Recognition of KefB by a nanobody

The nanobody covers a largely helical surface on the RCK N-terminal domain of KefB, a putative potassium efflux antiporter from Alkalimonas amylolytica. Arginine, lysine and glutamine side chains lie there among small nonpolar residues.

Target sequence: QQHVVIAGFGRIGQGVAQFLQKEQVPYIGLDLDAARVKNARLADVPVFYADSTDPDTLIAVGLAKARLLVISHEDLSAALTTLRHARTLHPDLPVIVRTRDESHVAELRQAGATEVIP

Starting nanobody: EVQLVESGGGLVQPGGSLRLSCAASGFTFSKYFMSWVRQAPGKGLEWIGRIYVLGDTDYNPSLQSLVTISRDNSKNTLYLQMNSLRAEDTATYYCARDKDIVIGDFDYWGQGTTVTVSS

Computed backbone of the complex, before any changes:
Amino acid sequence: QQHVVIAGFGRIGQGVAQFLQKEQVPYIGLDLDAARVKNARLADVPVFYADSTDPDTLIAVGLAKARLLVISHEDLSAALTTLRHARTLHPDLPVIVRTRDESHVAELRQAGATEVIP
Amino acid sequence: EVQLVESGGGLVQPGGSLRLSCAASGFTFSKYFMSWVRQAPGKGLEWIGRIYVLGDTDYNPSLQSLVTISRDNSKNTLYLQMNSLRAEDTATYYCARDKDIVIGDFDYWGQGTTVTVSS
Repeated sequence: QQHVVIAGFGRIGQGVAQFLQKEQVPYIGLDLDAARVKNARLADVPVFYADSTDPDTLIAVGLAKARLLVISHEDLSAALTTLRHARTLHPDLPVIVRTRDESHVAELRQAGATEVIP
Repeated sequence: EVQLVESGGGLVQPGGSLRLSCAASGFTFSKYFMSWVRQAPGKGLEWIGRIYVLGDTDYNPSLQSLVTISRDNSKNTLYLQMNSLRAEDTATYYCARDKDIVIGDFDYWGQGTTVTVSS
């Protein structure tokens, strides 16, 4: 429903969410860190404990009707798996991948990322 | 009106510890990144560190072993714990609200609390 899905809600994901909040753009966050999800619940931040590499998770958060997917996983394998599932579910969805490391930019673009931002 | 009020400064002996507080009001504290910044007499601003909405922290590498930033969202309060204080830690300490993920881009500041480290 024209929301943004943020896969990985560490420092980078939290930065994206802060920007979206200021722009009044709806979003859903996904993270496997139980402490972050607990803190999100306490702060009324919409982050769910879920594995974005599971395609059923992406279906459940409504990726098919999202306006943007942001992948901020530190693990390249998780980022690629999430990206592959996203392209299967929504071939034309803009997907931004935020990385700390420039070494895999070409690989992520070839896998279907719209933009890769180190 | 956004307000940030620091407290807990004072005179402390070298090797001592001090916890500074920053009381926040006028905004939804729990949804913002918060930073501590200090300024020693006659020196420029030095970023100490940041705490993210969900509790992650980043620190200036030169200060990382000396400081711990925490927050209590139920009290709208930001904290700075400082340990093993040295004379060079004498400064005015400010809390600041981060505008975004860019370090040094703060939209609101407190008036500061002064810490003096002296024998």

Residues are numbered sequentially along each chain, not by an antibody scheme. At the outset, CDR2 lies against target Arg11, Gln14 and the helix bearing Arg36, CDR1 reaches target Gln18, Gln21 and Ala43, and CDR3 meets target Ile12, Gly15 and Lys22. All structures and effects here come from computation rather than experiment. Each variant is built on and compared with the current lead, the best design up to that point.

1. Predicted affinity (K99S, V102F): a slight improvement over the starting design. In CDR3, Phe102 rests on target Gly15, whereas valine has no lasting contact. Glycine leaves a helix surface open, which may suit a flat ring. Ser99 keeps the backbone hydrogen bond to target Lys22, while binder Lys31 leaves target Gln21. Both replacements are carried forward, their separate effects unknown.

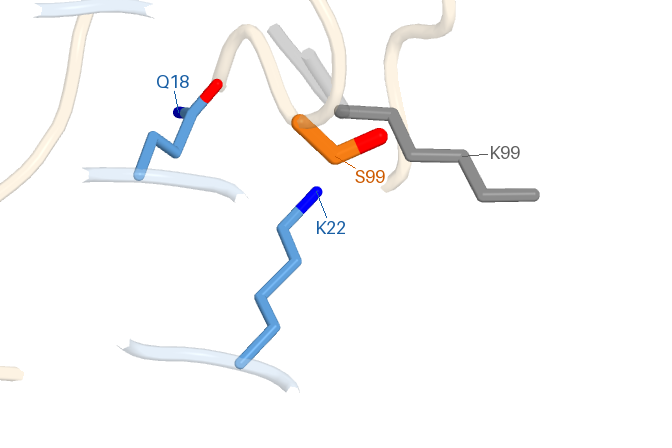
K99S near target Gln18 and Lys22, with the old side chain gray, the new one orange and target residues blue. The close-ups each come from a single predicted structure, whose polar contacts are dashed; a bond that most other predictions lack is treated as absent in the text.

2. The predicted effect of F33I with D105S, judged against the current lead, is an improvement. In CDR1, Ile33 gives up the ring's contacts with target Gln14 and Gly15, but stays against Gln18 and adds a backbone hydrogen bond to it. Binder Lys31 and Ser99 gain hydrogen bonds to target Gln21 and Lys22, respectively. CDR3 position 105 makes no persistent contact before or after, though an indirect contribution is possible. Both replacements are kept.

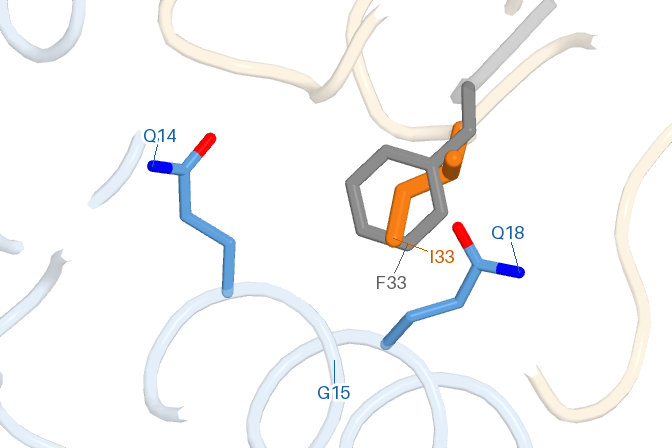
F33I beside target Gln14, Gly15 and Gln18.

3. Should L54W and D58Q be made, recognition is expected to deteriorate sharply. In the lead's CDR2, Leu54 nestles among target Phe9, Gln14, Arg36, Asn39 and Ala40, and Asp58 forms a salt bridge with target Arg11. The variant cannot be placed reliably on the target. Tryptophan may be too bulky for the leucine's niche, although the lost charge could also matter. The lead stands.

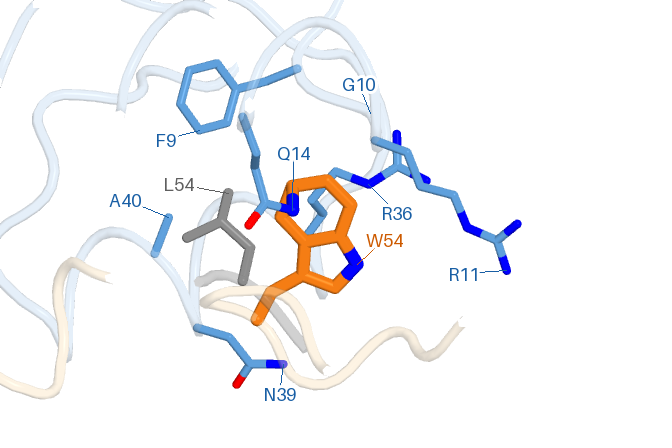
L54W among target Phe9, Gln14, Arg36, Asn39 and Ala40.

4. Predicted affinity (I33F, I101V): a decline from the current lead. Phe33 again covers target Gln14 and Gly15 but loses the backbone bond to Gln18. In CDR3, Val101 trades contact with target Gly15 for its own backbone bond to Gln18. Binder Ser30 gains contact with target Ala43, while Lys31 releases target Gln21 and Asp44, a possible source of the decline. Neither replacement is kept.

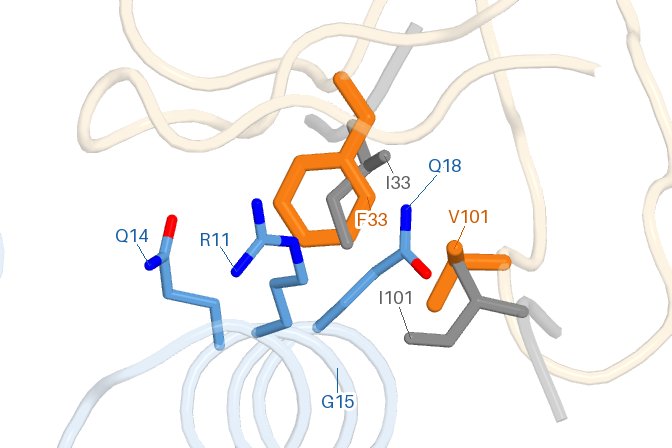
I33F and I101V with target Arg11, Gln14, Gly15 and Gln18.

5. The computed effect of K31W with F102G on binding is a large reduction, and no dependable complex emerges. In the lead, binder Lys31 hydrogen bonds with target Gln21 and the Asp44 backbone, while Phe102 covers target Ile12, Gly15, Val16 and Arg98. Tryptophan lacks lysine's flexible reach and glycine offers no side chain to bury, so either could be responsible. Both are discarded.

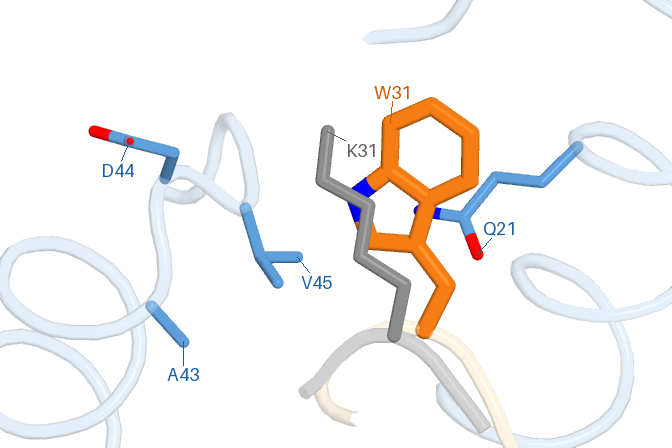
K31W near target Gln21, Ala43, Asp44 and Val45.

6. With Y32S and I33F, recognition is predicted to improve slightly. In CDR1, Tyr32 only grazes target Gln18, Gln21 and Lys22, and serine makes no regular contact. Phe33 spans target Gln14 and Gln18, where isoleucine meets only the latter, and a backbone bond to Gln18 now comes from binder Ile101. Binder Lys31 shifts from target Gln21 to Val45. Since I33F also appears in variant 4, the accompanying replacement seems to tip the balance. This variant becomes the lead.

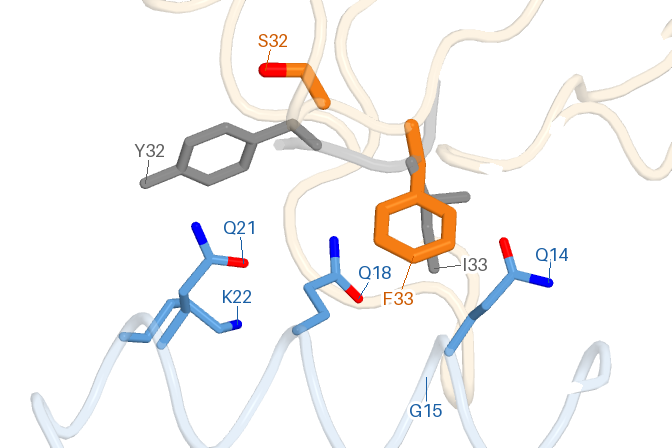
I33F and Y32S with target Gln14, Gly15, Gln18, Gln21 and Lys22.

7. Modelled affinity (D58Y, I101V): a steep decline from the current lead. Tyrosine removes the charge that pairs with target Arg11, and valine shortens the side chain lying on target Gly15. Without a trustworthy model of the complex, the loss cannot be assigned to either. The lead is unchanged.

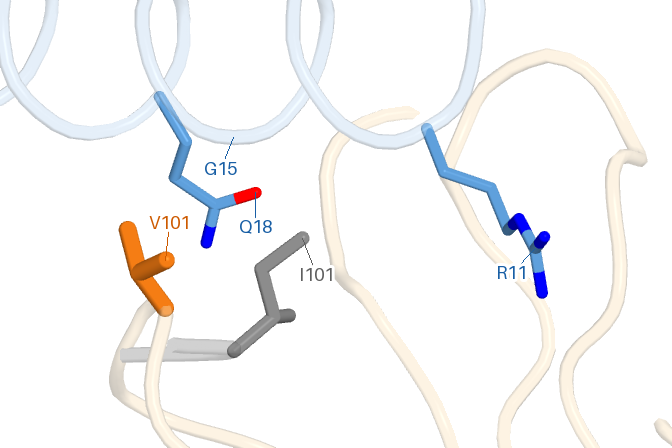
I101V near target Arg11, Gly15 and Gln18.

8. The predicted effect of K31N with D58Y is a large reduction in binding. The lead's Lys31 lies along target Asp44 and Val45 and donates a hydrogen bond to the Asp44 backbone. Asparagine may be too short to do this, and tyrosine cannot keep the salt bridge to target Arg11. The variant's binding geometry is uncertain, and it is set aside.

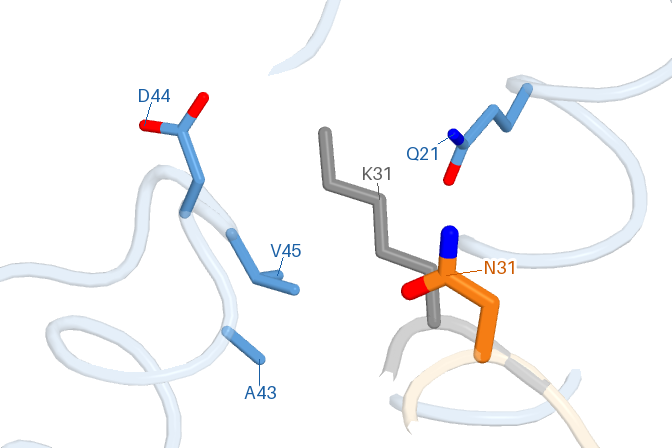
K31N beside target Gln21, Ala43, Asp44 and Val45.

9. Should K31N and I101V be made, modelled recognition deteriorates. Asn31 hydrogen bonds to target Gln21 in place of lysine's contacts with Asp44 and Val45. Val101 retains the backbone bond to target Gln18 but no longer touches Gly15, and binder Asp98 loses its backbone bond to Gln18. The new hydrogen bond apparently fails to repay these losses, and neither replacement is adopted.

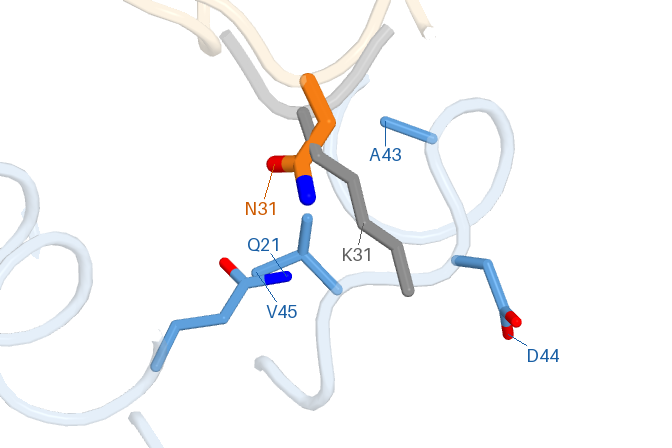
K31N with target Gln21, Ala43, Asp44 and Val45.

10. Predicted affinity (K31N, F102V): a large decline from the current lead, with no credible bound arrangement. The lysine that reaches target Asp44 goes, as does the ring on target Gly15 and Val16. K31N fares less badly in variant 9, suggesting that shrinking Phe102 costs more than shrinking Ile101. The lead stays.

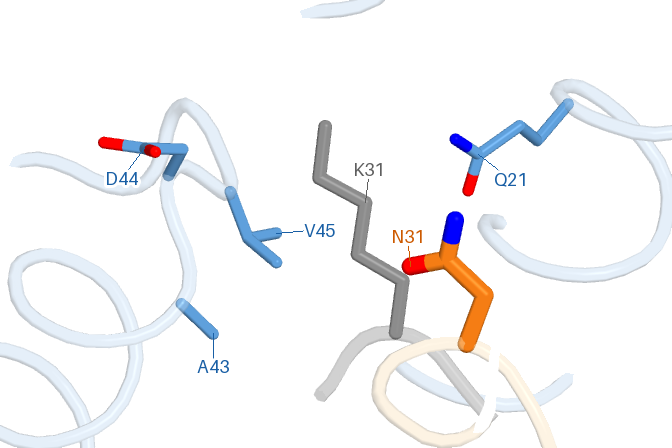
K31N and target residues Gln21, Ala43, Asp44 and Val45.

11. The computed effect of S30V with I101V on binding is a slight improvement. In CDR1, Val30 touches target Ala43 as serine does, but offers a nonpolar partner that may suit the methyl group better. Val101 leaves target Gly15 while keeping its backbone bond to Gln18, and binder Phe102 extends to target Ile12. Binder Lys31 loses its bond to target Asp44, so that bond appears dispensable. Both replacements enter the lead.

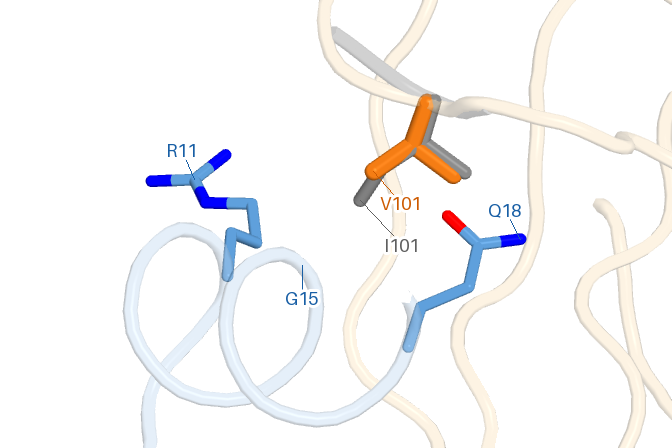
I101V beside target Arg11, Gly15 and Gln18.

12. If D58Y and F106Y are made, recognition is expected to deteriorate. Tyr58 lies against target Arg11 in place of the salt bridge, and CDR3 position 106 stays out of steady contact. Despite some added contacts elsewhere, binder Asp98, Ser99 and Val101 lose their backbone bonds along target Gln18 and Lys22, perhaps because the loop shifts. The pair is dropped.

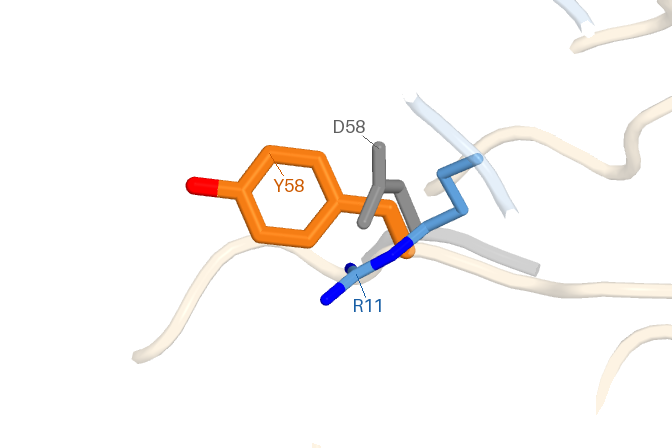
D58Y beside target Arg11.

13. Computed affinity (D58W, F102N): a large decline from the current lead. Trp58 rests on target Arg11 without pairing charges. Polar Asn102 abandons the ring's patch of target Ile12, Gly15 and Val16, consistent with a need for hydrophobic bulk there. Binder Phe33 and Val53 also lose contacts with target Gln14, and Val30 leaves target Ala43. Neither replacement is retained.

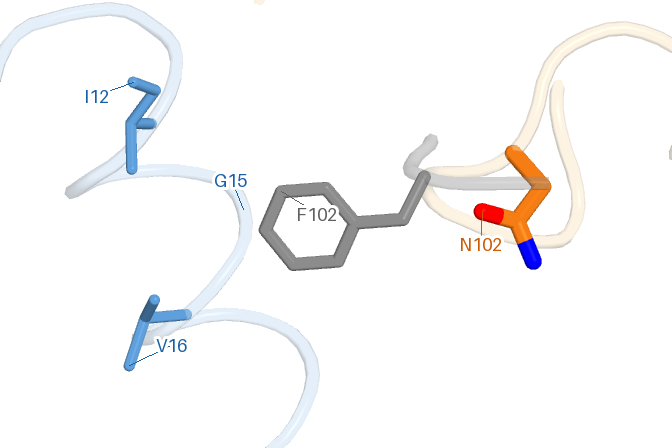
F102N near target Ile12, Gly15 and Val16.

14. The predicted effect of K31N with D58Y, now on the newer lead, is again a large reduction, with no reliable structure. Binder Asp58 pairs with target Arg11 in this lead, but Lys31 only brushes target Gln21, Ala43 and Asp44. Such light contacts do not explain why the variant fares worse than variant 12. The lead holds.

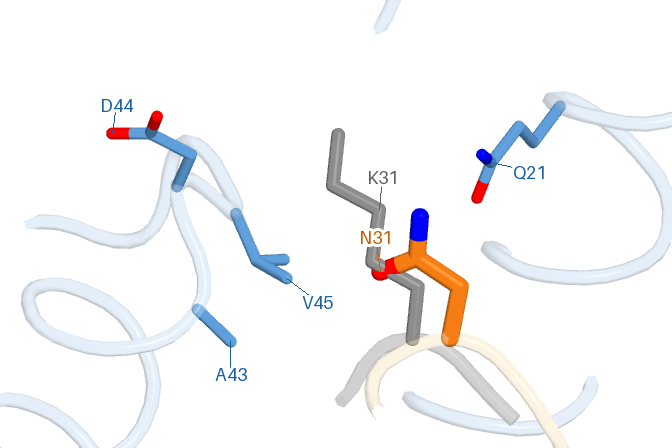
K31N near target Gln21, Ala43, Asp44 and Val45.

15. Should D58Y and I103R be made, recognition is predicted to improve. Tyr58 exchanges the salt bridge for packing against target Arg11, a common arrangement for aromatic rings and arginine, and binder Val53 gains packing against target Gln14. In CDR3, neither Ile103 nor Arg103 has a stable target contact. Variants 12 and 14 put the same tyrosine on the same lead, so the partner replacement matters, though the contacts reveal no role for Arg103. Both are carried forward.

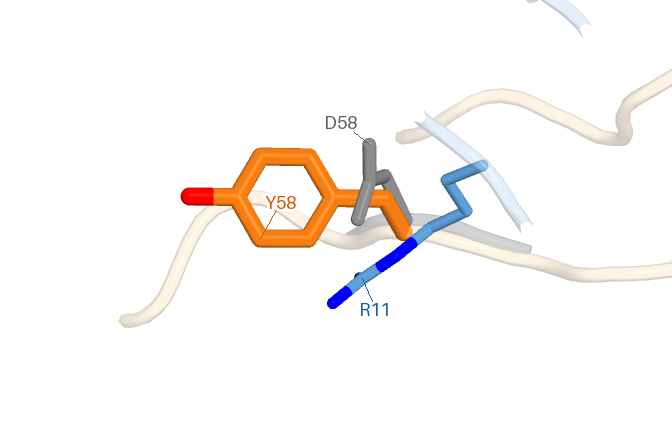
D58Y with target Arg11.

16. Predicted affinity (S99K, F102L): no appreciable departure from the current lead. Leu102 covers target Gly15 and Val16 as phenylalanine does, suggesting that aromaticity is not essential. Lys99 keeps the backbone bond to target Lys22 and adds one to Gln18, and binder Val101 gains packing against target Gly15 and Gln18. The lead retains Ser99 and Phe102.

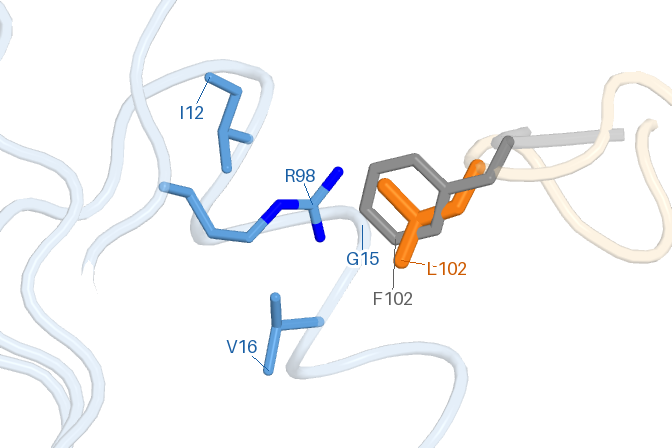
F102L among target Ile12, Gly15, Val16 and Arg98.

17. The modelled effect of V30S with Y58D on binding is a large reduction. Asp58 recovers the salt bridge to target Arg11, and binder Lys31 returns to target Asp44 and Val45. However, Ser30 scarcely reaches target Ala43, and binder Val53 loses its packing against target Gln14. Packing seems to outweigh the recovered polar contacts in this setting, although the two reversions cannot be separated. Neither is kept.

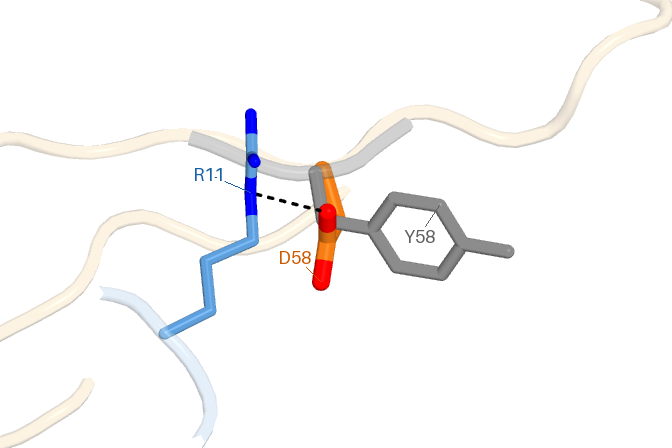
Y58D beside target Arg11.

The best design overall is variant 15, predicted to bind far better than the starting nanobody. It carries S30V, Y32S, D58Y, K99S, I101V, V102F, I103R and D105S.

Final nanobody: EVQLVESGGGLVQPGGSLRLSCAASGFTFVKSFMSWVRQAPGKGLEWIGRIYVLGDTYYNPSLQSLVTISRDNSKNTLYLQMNSLRAEDTATYYCARDSDVFRGSFDYWGQGTTVTVSS

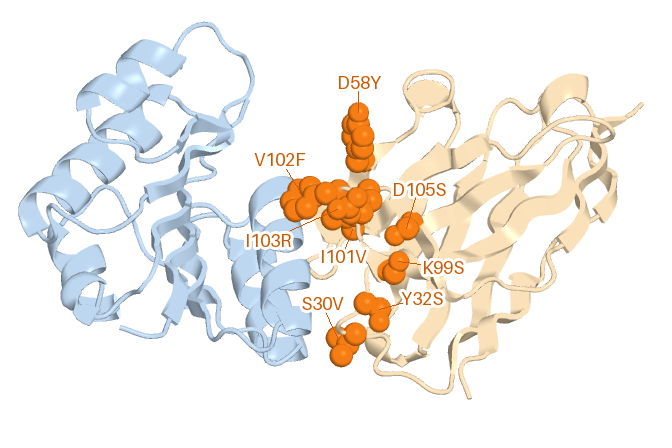
The final complex, with the target pale blue, the binder pale orange and side chains that differ from the start as orange spheres.

For this surface, the predictions favor a CDR2 that seats Leu54 among target Phe9, Gln14, Arg36, Asn39 and Ala40, pairs Asp56 with target Arg36, and sets Tyr52 and Val53 against target Gln14. Of these, only Leu54 is varied, so the case for the others rests on contacts alone. Target Arg11 accepts either aspartate or tyrosine at binder position 58, with tyrosine favored only in designs that also carry Arg103.

In the other loops, the predictions favor a sizeable hydrophobic residue at 102, phenylalanine or perhaps leucine, over target Gly15 and Val16. They also favor valine at 30 against target Ala43, a nonpolar side chain at 33 against target Gln18, and a CDR3 backbone positioned to hydrogen bond with target Gln18 and Lys22. They disfavor small or polar residues at binder position 102, tryptophan at 54, and asparagine or tryptophan in place of Lys31. Because all replacements come in pairs, each preference is an inference that may depend on the rest of the binder.